The starting design was a 122-residue nanobody directed at the beta subunit of an aromatic-ring-hydroxylating dioxygenase from Euzebya. All structures and binding effects described here were inferred by computation, not observed in experiments.

Target sequence: MAVHDFLNHEAELLDAHEYRSWLEMWEDDGIYWVPASDRSADDPDSAINIIYDNRRRIERRVAQLETGLRHAQIPASRLVRTIGTISATASDEGVDVRMAFVLVESRREQHVWSGRVEYALRARDEGFGIRQKKVLLVDPRKPLRTLAFLP

Starting nanobody: QVQLQESGGGLVQAGGSLRLSCAASGRIFSTYSMGWFRQAPGKEREFVAAVSLRRGSTYNADSVKGRFTISRDNAKNTVSLQMNSLKPEDTAVYYCAAIENPLTIDDEYDYWGQGTQVTVSS

Backbone model:
Amino acid sequence: MAVHDFLNHEAELLDAHEYRSWLEMWEDDGIYWVPASDRSADDPDSAINIIYDNRRRIERRVAQLETGLRHAQIPASRLVRTIGTISATASDEGVDVRMAFVLVESRREQHVWSGRVEYALRARDEGFGIRQKKVLLVDPRKPLRTLAFLP
Amino acid sequence: QVQLQESGGGLVQAGGSLRLSCAASGRIFSTYSMGWFRQAPGKEREFVAAVSLRRGSTYNADSVKGRFTISRDNAKNTVSLQMNSLKPEDTAVYYCAAIENPLTIDDEYDYWGQGTQVTVSS
Repeated sequence: MAVHDFLNHEAELLDAHEYRSWLEMWEDDGIYWVPASDRSADDPDSAINIIYDNRRRIERRVAQLETGLRHAQIPASRLVRTIGTISATASDEGVDVRMAFVLVESRREQHVWSGRVEYALRARDEGFGIRQKKVLLVDPRKPLRTLAFLP
Repeated sequence: QVQLQESGGGLVQAGGSLRLSCAASGRIFSTYSMGWFRQAPGKEREFVAAVSLRRGSTYNADSVKGRFTISRDNAKNTVSLQMNSLKPEDTAVYYCAAIENPLTIDDEYDYWGQGTQVTVSS
């Protein structure tokens, strides 16, 4: 229940481009990771990444997206994603989560993005914080340029 | 902390070759990645190629794959970009960049050079 509500909230924020609120879901030592390679890759140094951000870099990425001035952000993407196939396992500091998503993006043309997400969530007094979010795209080579939104 | 200086730009005919070099001064650790980005007038800065200093793994953008080769010389703190089979659409200012992070295609690198102009004439 609590995990499902947390994940639904994140999805709603990202689809609405509510990046400052989304940033508040992150831990100070959070890692946001979108590999551009084979889903079996466990070492971010072994291949190219679409995103590999510590907290400071997540903040910078959010700041850039909020300017709305990058060519890739005009016109703004209209986004809807669904999440499912969720499994959660207790961990020492909170919960490890795996889920699937399908996202439709409409900007000039319509595109479908999909994949799996692995989270390490840290328990807070109320709810969770994201310690790691790893997005495993079904076709990671397809989006090898800067994304206009966050998966 | 880290300063980057590009060299080797210039004017070349289509089909020709150039080699860009990026000299890093200051402390570059094996945890850094270094790369090249380019920006043509009126366009966004785009990723060209990058190399991990830790593993030596490299990646080239699709638009330059097979034509450009990035390489490193850790002893001289330099990264080079060999550009072959140049096309007019390769015309841009080329920037060297460095970050203490794994290889990424985004342009959120921490350190940037001043850029070197590459012009490919038909």

Residues are numbered sequentially along each chain, without an antibody numbering scheme. The nanobody's CDR3 made most of the contacts. Its L103 and I105 formed backbone hydrogen bonds with target N49, while its acidic D106, D107, E108 and D110 faced target R56, R60, R61 and R70. In CDR2, R54 and R55 formed salt bridges with target D45 and D43, respectively.

The first mutant changed R to F at position 54, and recognition of the target was predicted to be intact. The arginine's salt bridge with target D45 disappeared, and phenylalanine found no lasting partner. The bridge may have been dispensable, or offset by a new one between binder E44 and target R70. The starting design remained the incumbent.

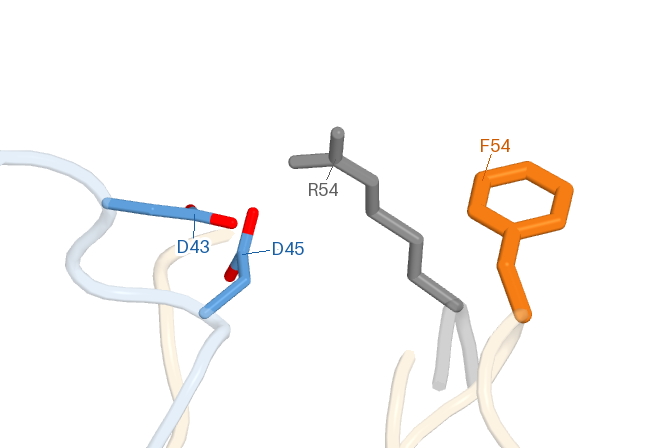
R to F at position 54 near target D43 and D45, with the old side chain gray, the new one orange and target residues blue. Here and below, any dashes link polar atoms that lie close in one sampled model; the description keeps to bonds found in a majority of the models.

Against the incumbent, Y to D at position 109 likely lost on binding. This CDR3 tyrosine had only grazed target R60, and aspartate kept no regular contact. Yet the pose shifted, and binder I99 and N101 lost their contacts with target R57 and Y52, suggesting that the ring helped position the loop.

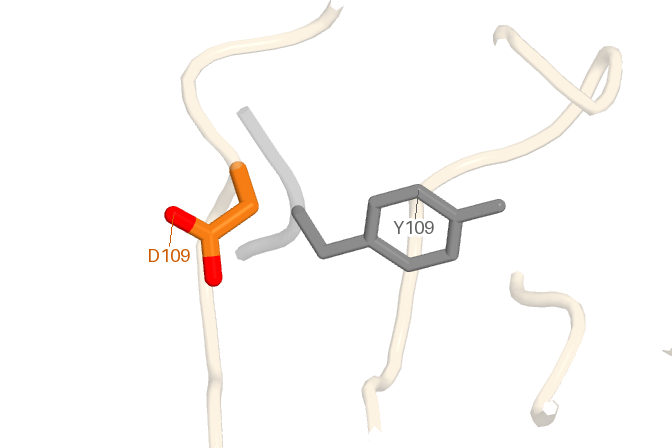
Y to D at position 109, with no target residue close enough to draw.

With the incumbent as the baseline, Y to T at position 109 lowered predicted affinity. Threonine also failed to engage the target, the pose moved again, and binder I99 left target R57. Since threonine is neutral, charge alone was unlikely to explain the aspartate result.

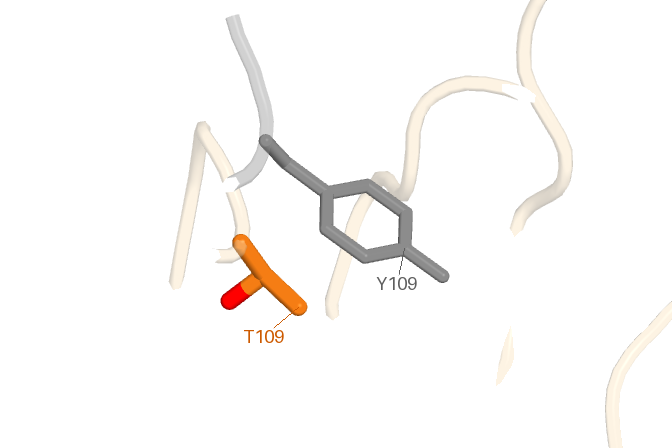
Y to T at position 109, with no target residue near enough to show.

In the mutant with Y to R at position 109, predicted recognition was far poorer. The nanobody could not be placed reliably, so contacts could not be compared. Repulsion from the target's nearby arginines was a possible cause, on top of the loss of the ring.

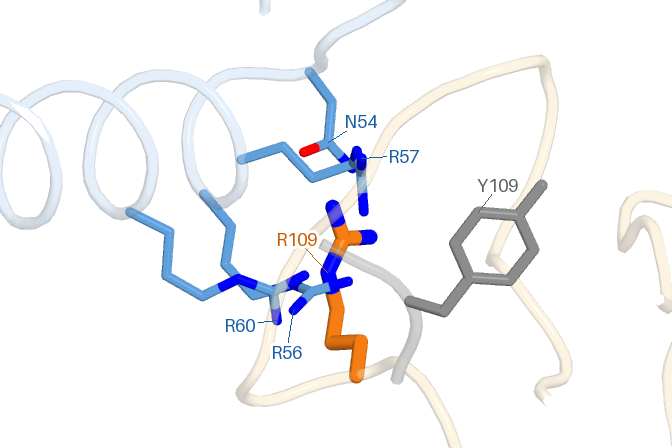
Y to R at position 109, laid onto the incumbent's pose, with target N54, R56, R57 and R60.

S to T at position 57 likely tied with the incumbent on binding. Both residues hydrogen-bonded to the backbone of target D45, so this CDR2 site appeared to accommodate an extra methyl group without benefit. The mutation was not kept.

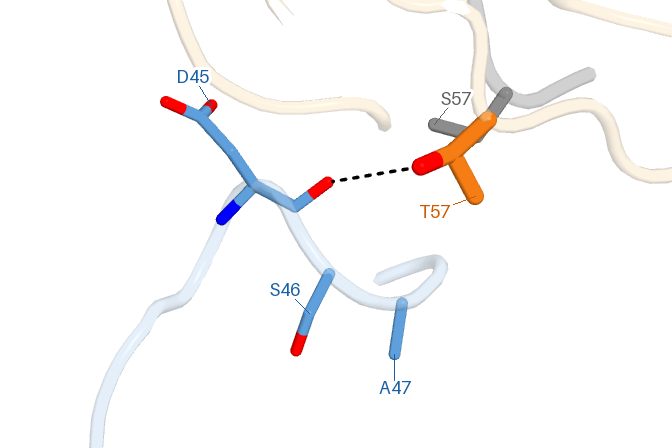
S to T at position 57, beside target D45, S46 and A47.

Relative to the incumbent, Y to W at position 109 raised predicted affinity. Like tyrosine, tryptophan only brushed target R60, but binder T104 gained contact with target I51. The larger ring may have braced CDR3 in a better-fitting shape, although its own contacts did not explain the gain. This mutant became the incumbent.

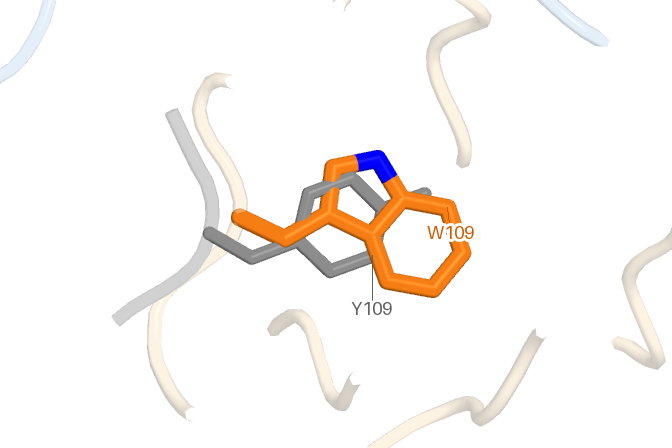
Y to W at position 109, with no target residue within drawing range.

With E to N at position 108, recognition was predicted to be far better. Glutamate had formed salt bridges with target R60 and R70. Asparagine gave these up but hydrogen-bonded to target D53, R60 and the backbone of R57, and kept the bond from its own backbone to R60. Binder D106 also gained a backbone hydrogen bond with target I50.

A short, neutral amide can both donate and accept hydrogen bonds, which probably suited a site holding an aspartate among arginines. The new incumbent carried N108 and W109.

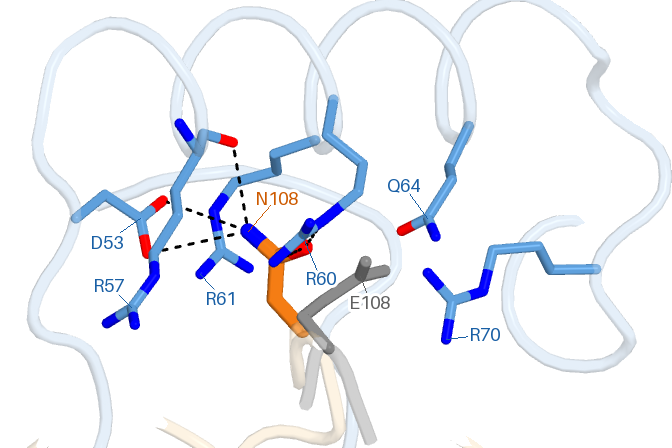
E to N at position 108, among target D53, R57, R60, R61, Q64 and R70.

Against that incumbent, P to F at position 102 likely tied on binding. Proline had rested against target P44 and Y52, and phenylalanine kept both while reaching D45. Other contacts came and went, including the loss of binder T104 against target N49, and the mutation was not adopted.

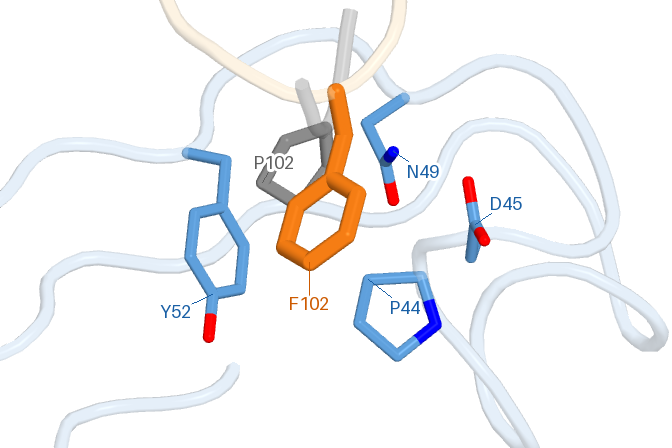
P to F at position 102, with target P44, D45, N49 and Y52.

With the incumbent as the baseline, W to F at position 109 sharply lowered predicted affinity. The backbone at 109, which by now hydrogen-bonded to target R60, did so with either residue. However, binder D106 lost its backbone bond with target I50 and its contact with I51. An aromatic ring alone seemed insufficient to hold the loop as tryptophan did.

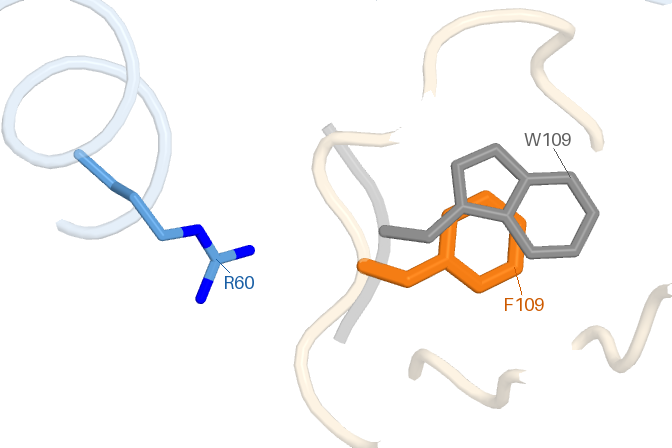
W to F at position 109, next to target R60.

In the mutant with W to N at position 109, predicted recognition was far poorer. The backbone bond to target R60 again survived, and binder D106 again let go of target I50 and I51. The same losses with such different replacements pointed to an indirect, structural role for the indole.

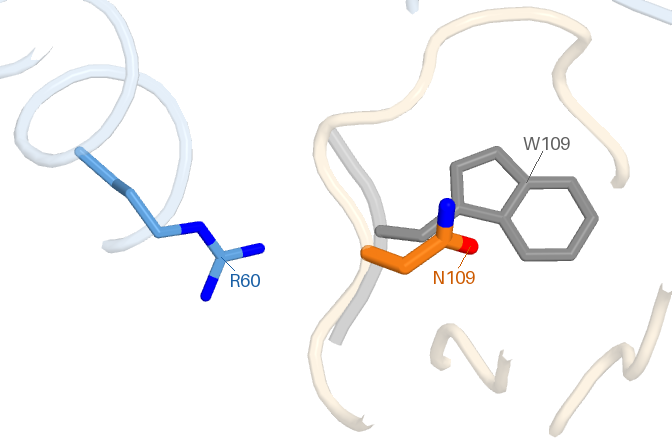
W to N at position 109, next to target R60.

L to N at position 103 likely matched the incumbent on binding. Asparagine lay against target I48 as leucine had, and the backbone hydrogen bonds to target N49 persisted. This position appeared to work mainly through its main chain. Leucine was retained.

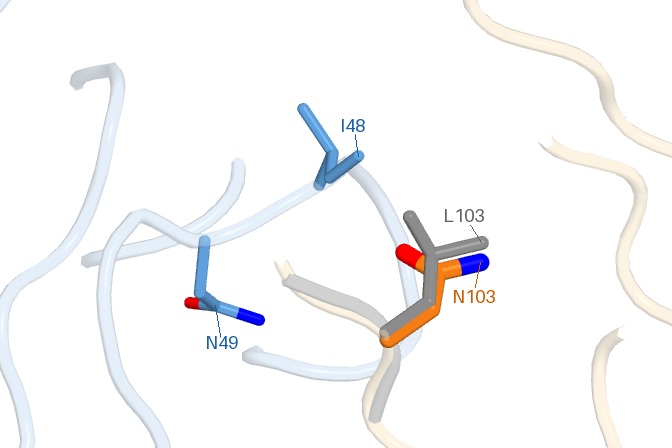
L to N at position 103, with target I48 and N49.

Compared with the incumbent, D to L at position 106 reduced predicted affinity. Leucine made hydrophobic contact with target I50, I51 and L147, but lacked the aspartate's salt bridge to R61 and backbone bond to I50. Binder N108 also lost its bond to target D53. The added packing apparently could not replace this polar network.

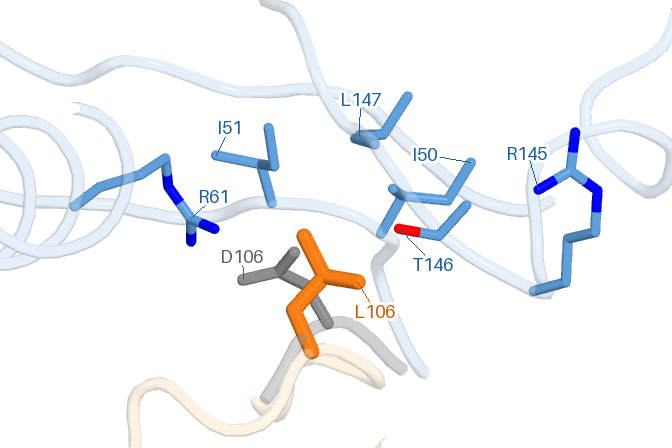
D to L at position 106, with target I50, I51, R61, R145, T146 and L147.

With P to A at position 102, recognition was predicted to be intact. Alanine still touched target P44 and Y52, so the proline ring did not seem essential. Binder E100 gained a salt bridge with target R56, while N108 lost its backbone bond to target R60. The incumbent stood.

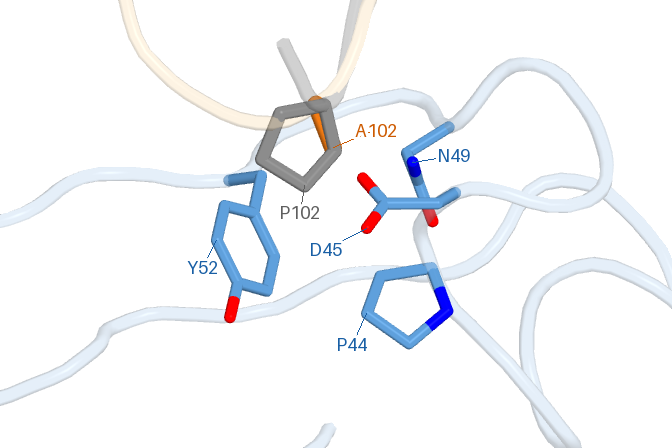
P to A at position 102, with target P44, D45, N49 and Y52.

Against the incumbent, P to K at position 102 likely tied on binding. Lysine preserved the contacts with target P44 and Y52 and added a salt bridge to D45. Such a bridge can be worth little once it has paid for displacing water and ordering a flexible side chain. Proline stayed.

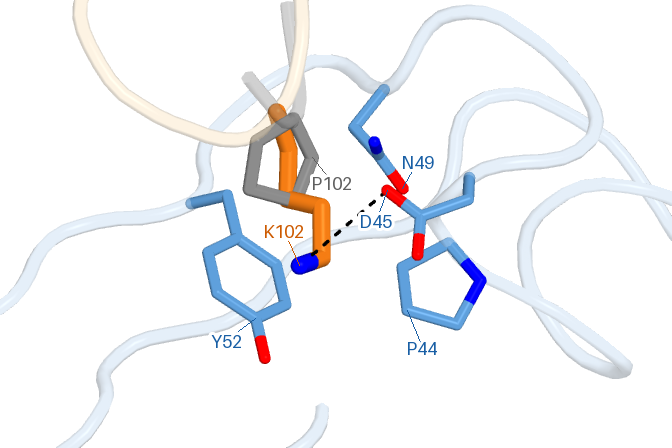
P to K at position 102, with target P44, D45, N49 and Y52.

With the incumbent as the baseline, N to W at position 108 greatly lowered predicted affinity. Tryptophan spread across target R60, R61 and Q64 and made backbone-mediated bonds to R57 and R60, but the bond to D53 was gone. Binder D106 also lost target I50 and I51. The bulk probably displaced the loop from a site better served by a compact polar group.

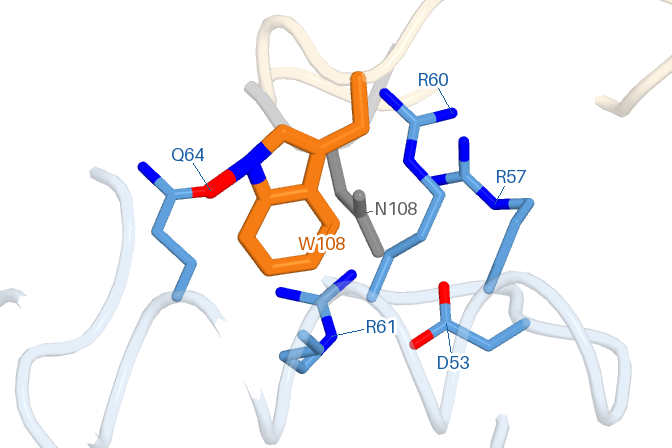
N to W at position 108, with target D53, R57, R60, R61 and Q64.

In the mutant with N to G at position 101, predicted recognition was better. The asparagine had engaged target Y52 in the starting design, but in the incumbent it only skimmed target D45, as did glycine. Binder R55 gained packing against D45, though this had also appeared in mutants that tied or lost. Glycine may have eased the CDR3 backbone, but the contacts did not settle the cause. This mutant became the incumbent.

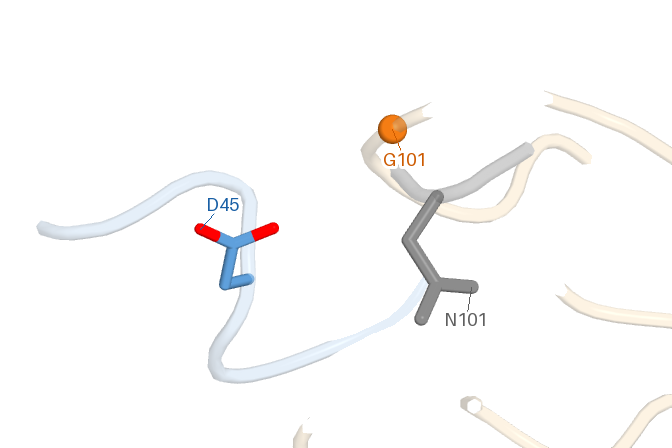
N to G at position 101, near target D45.

That design was the best overall, combining N to G at position 101, E to N at position 108 and Y to W at position 109. It was predicted to bind far better than the start, with a confidently modelled interface.

Final nanobody: QVQLQESGGGLVQAGGSLRLSCAASGRIFSTYSMGWFRQAPGKEREFVAAVSLRRGSTYNADSVKGRFTISRDNAKNTVSLQMNSLKPEDTAVYYCAAIEGPLTIDDNWDYWGQGTQVTVSS

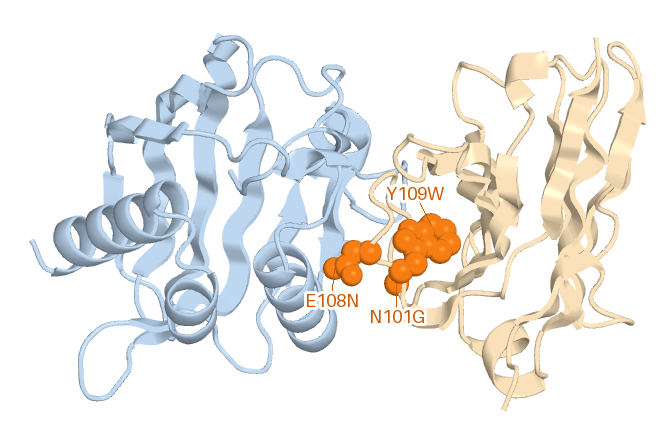
The final complex, with the target pale blue, the nanobody pale orange and the side chains that differ from the start as orange spheres.

For this target, the predictions favored a CDR3 whose backbone at positions 103, 105 and 106 paired with target N49 and I50. Against the target's strand and arginine-rich helix, they favored aspartate at 106 to meet R61, and a small neutral amide at 108 to link D53, R57 and R60. Tryptophan was preferred at 109 and glycine at 101, both apparently for loop shape. Binder D110 paired with target R56, R57 and R60, and binder R55 and Y59 held the target loop from D43 to I48, but these positions were never varied.

Binder positions 54, 57, 102 and 103 tolerated the substitutions tried without predicted gain. The predictions argued against leucine at 106, glutamate or a bulky ring at 108, and smaller or charged residues at 109. An extra salt bridge or broader packing was a poor guide here, whereas the backbone bond between binder D106 and target I50 appeared with the largest predicted gain and vanished in every later mutant that lost.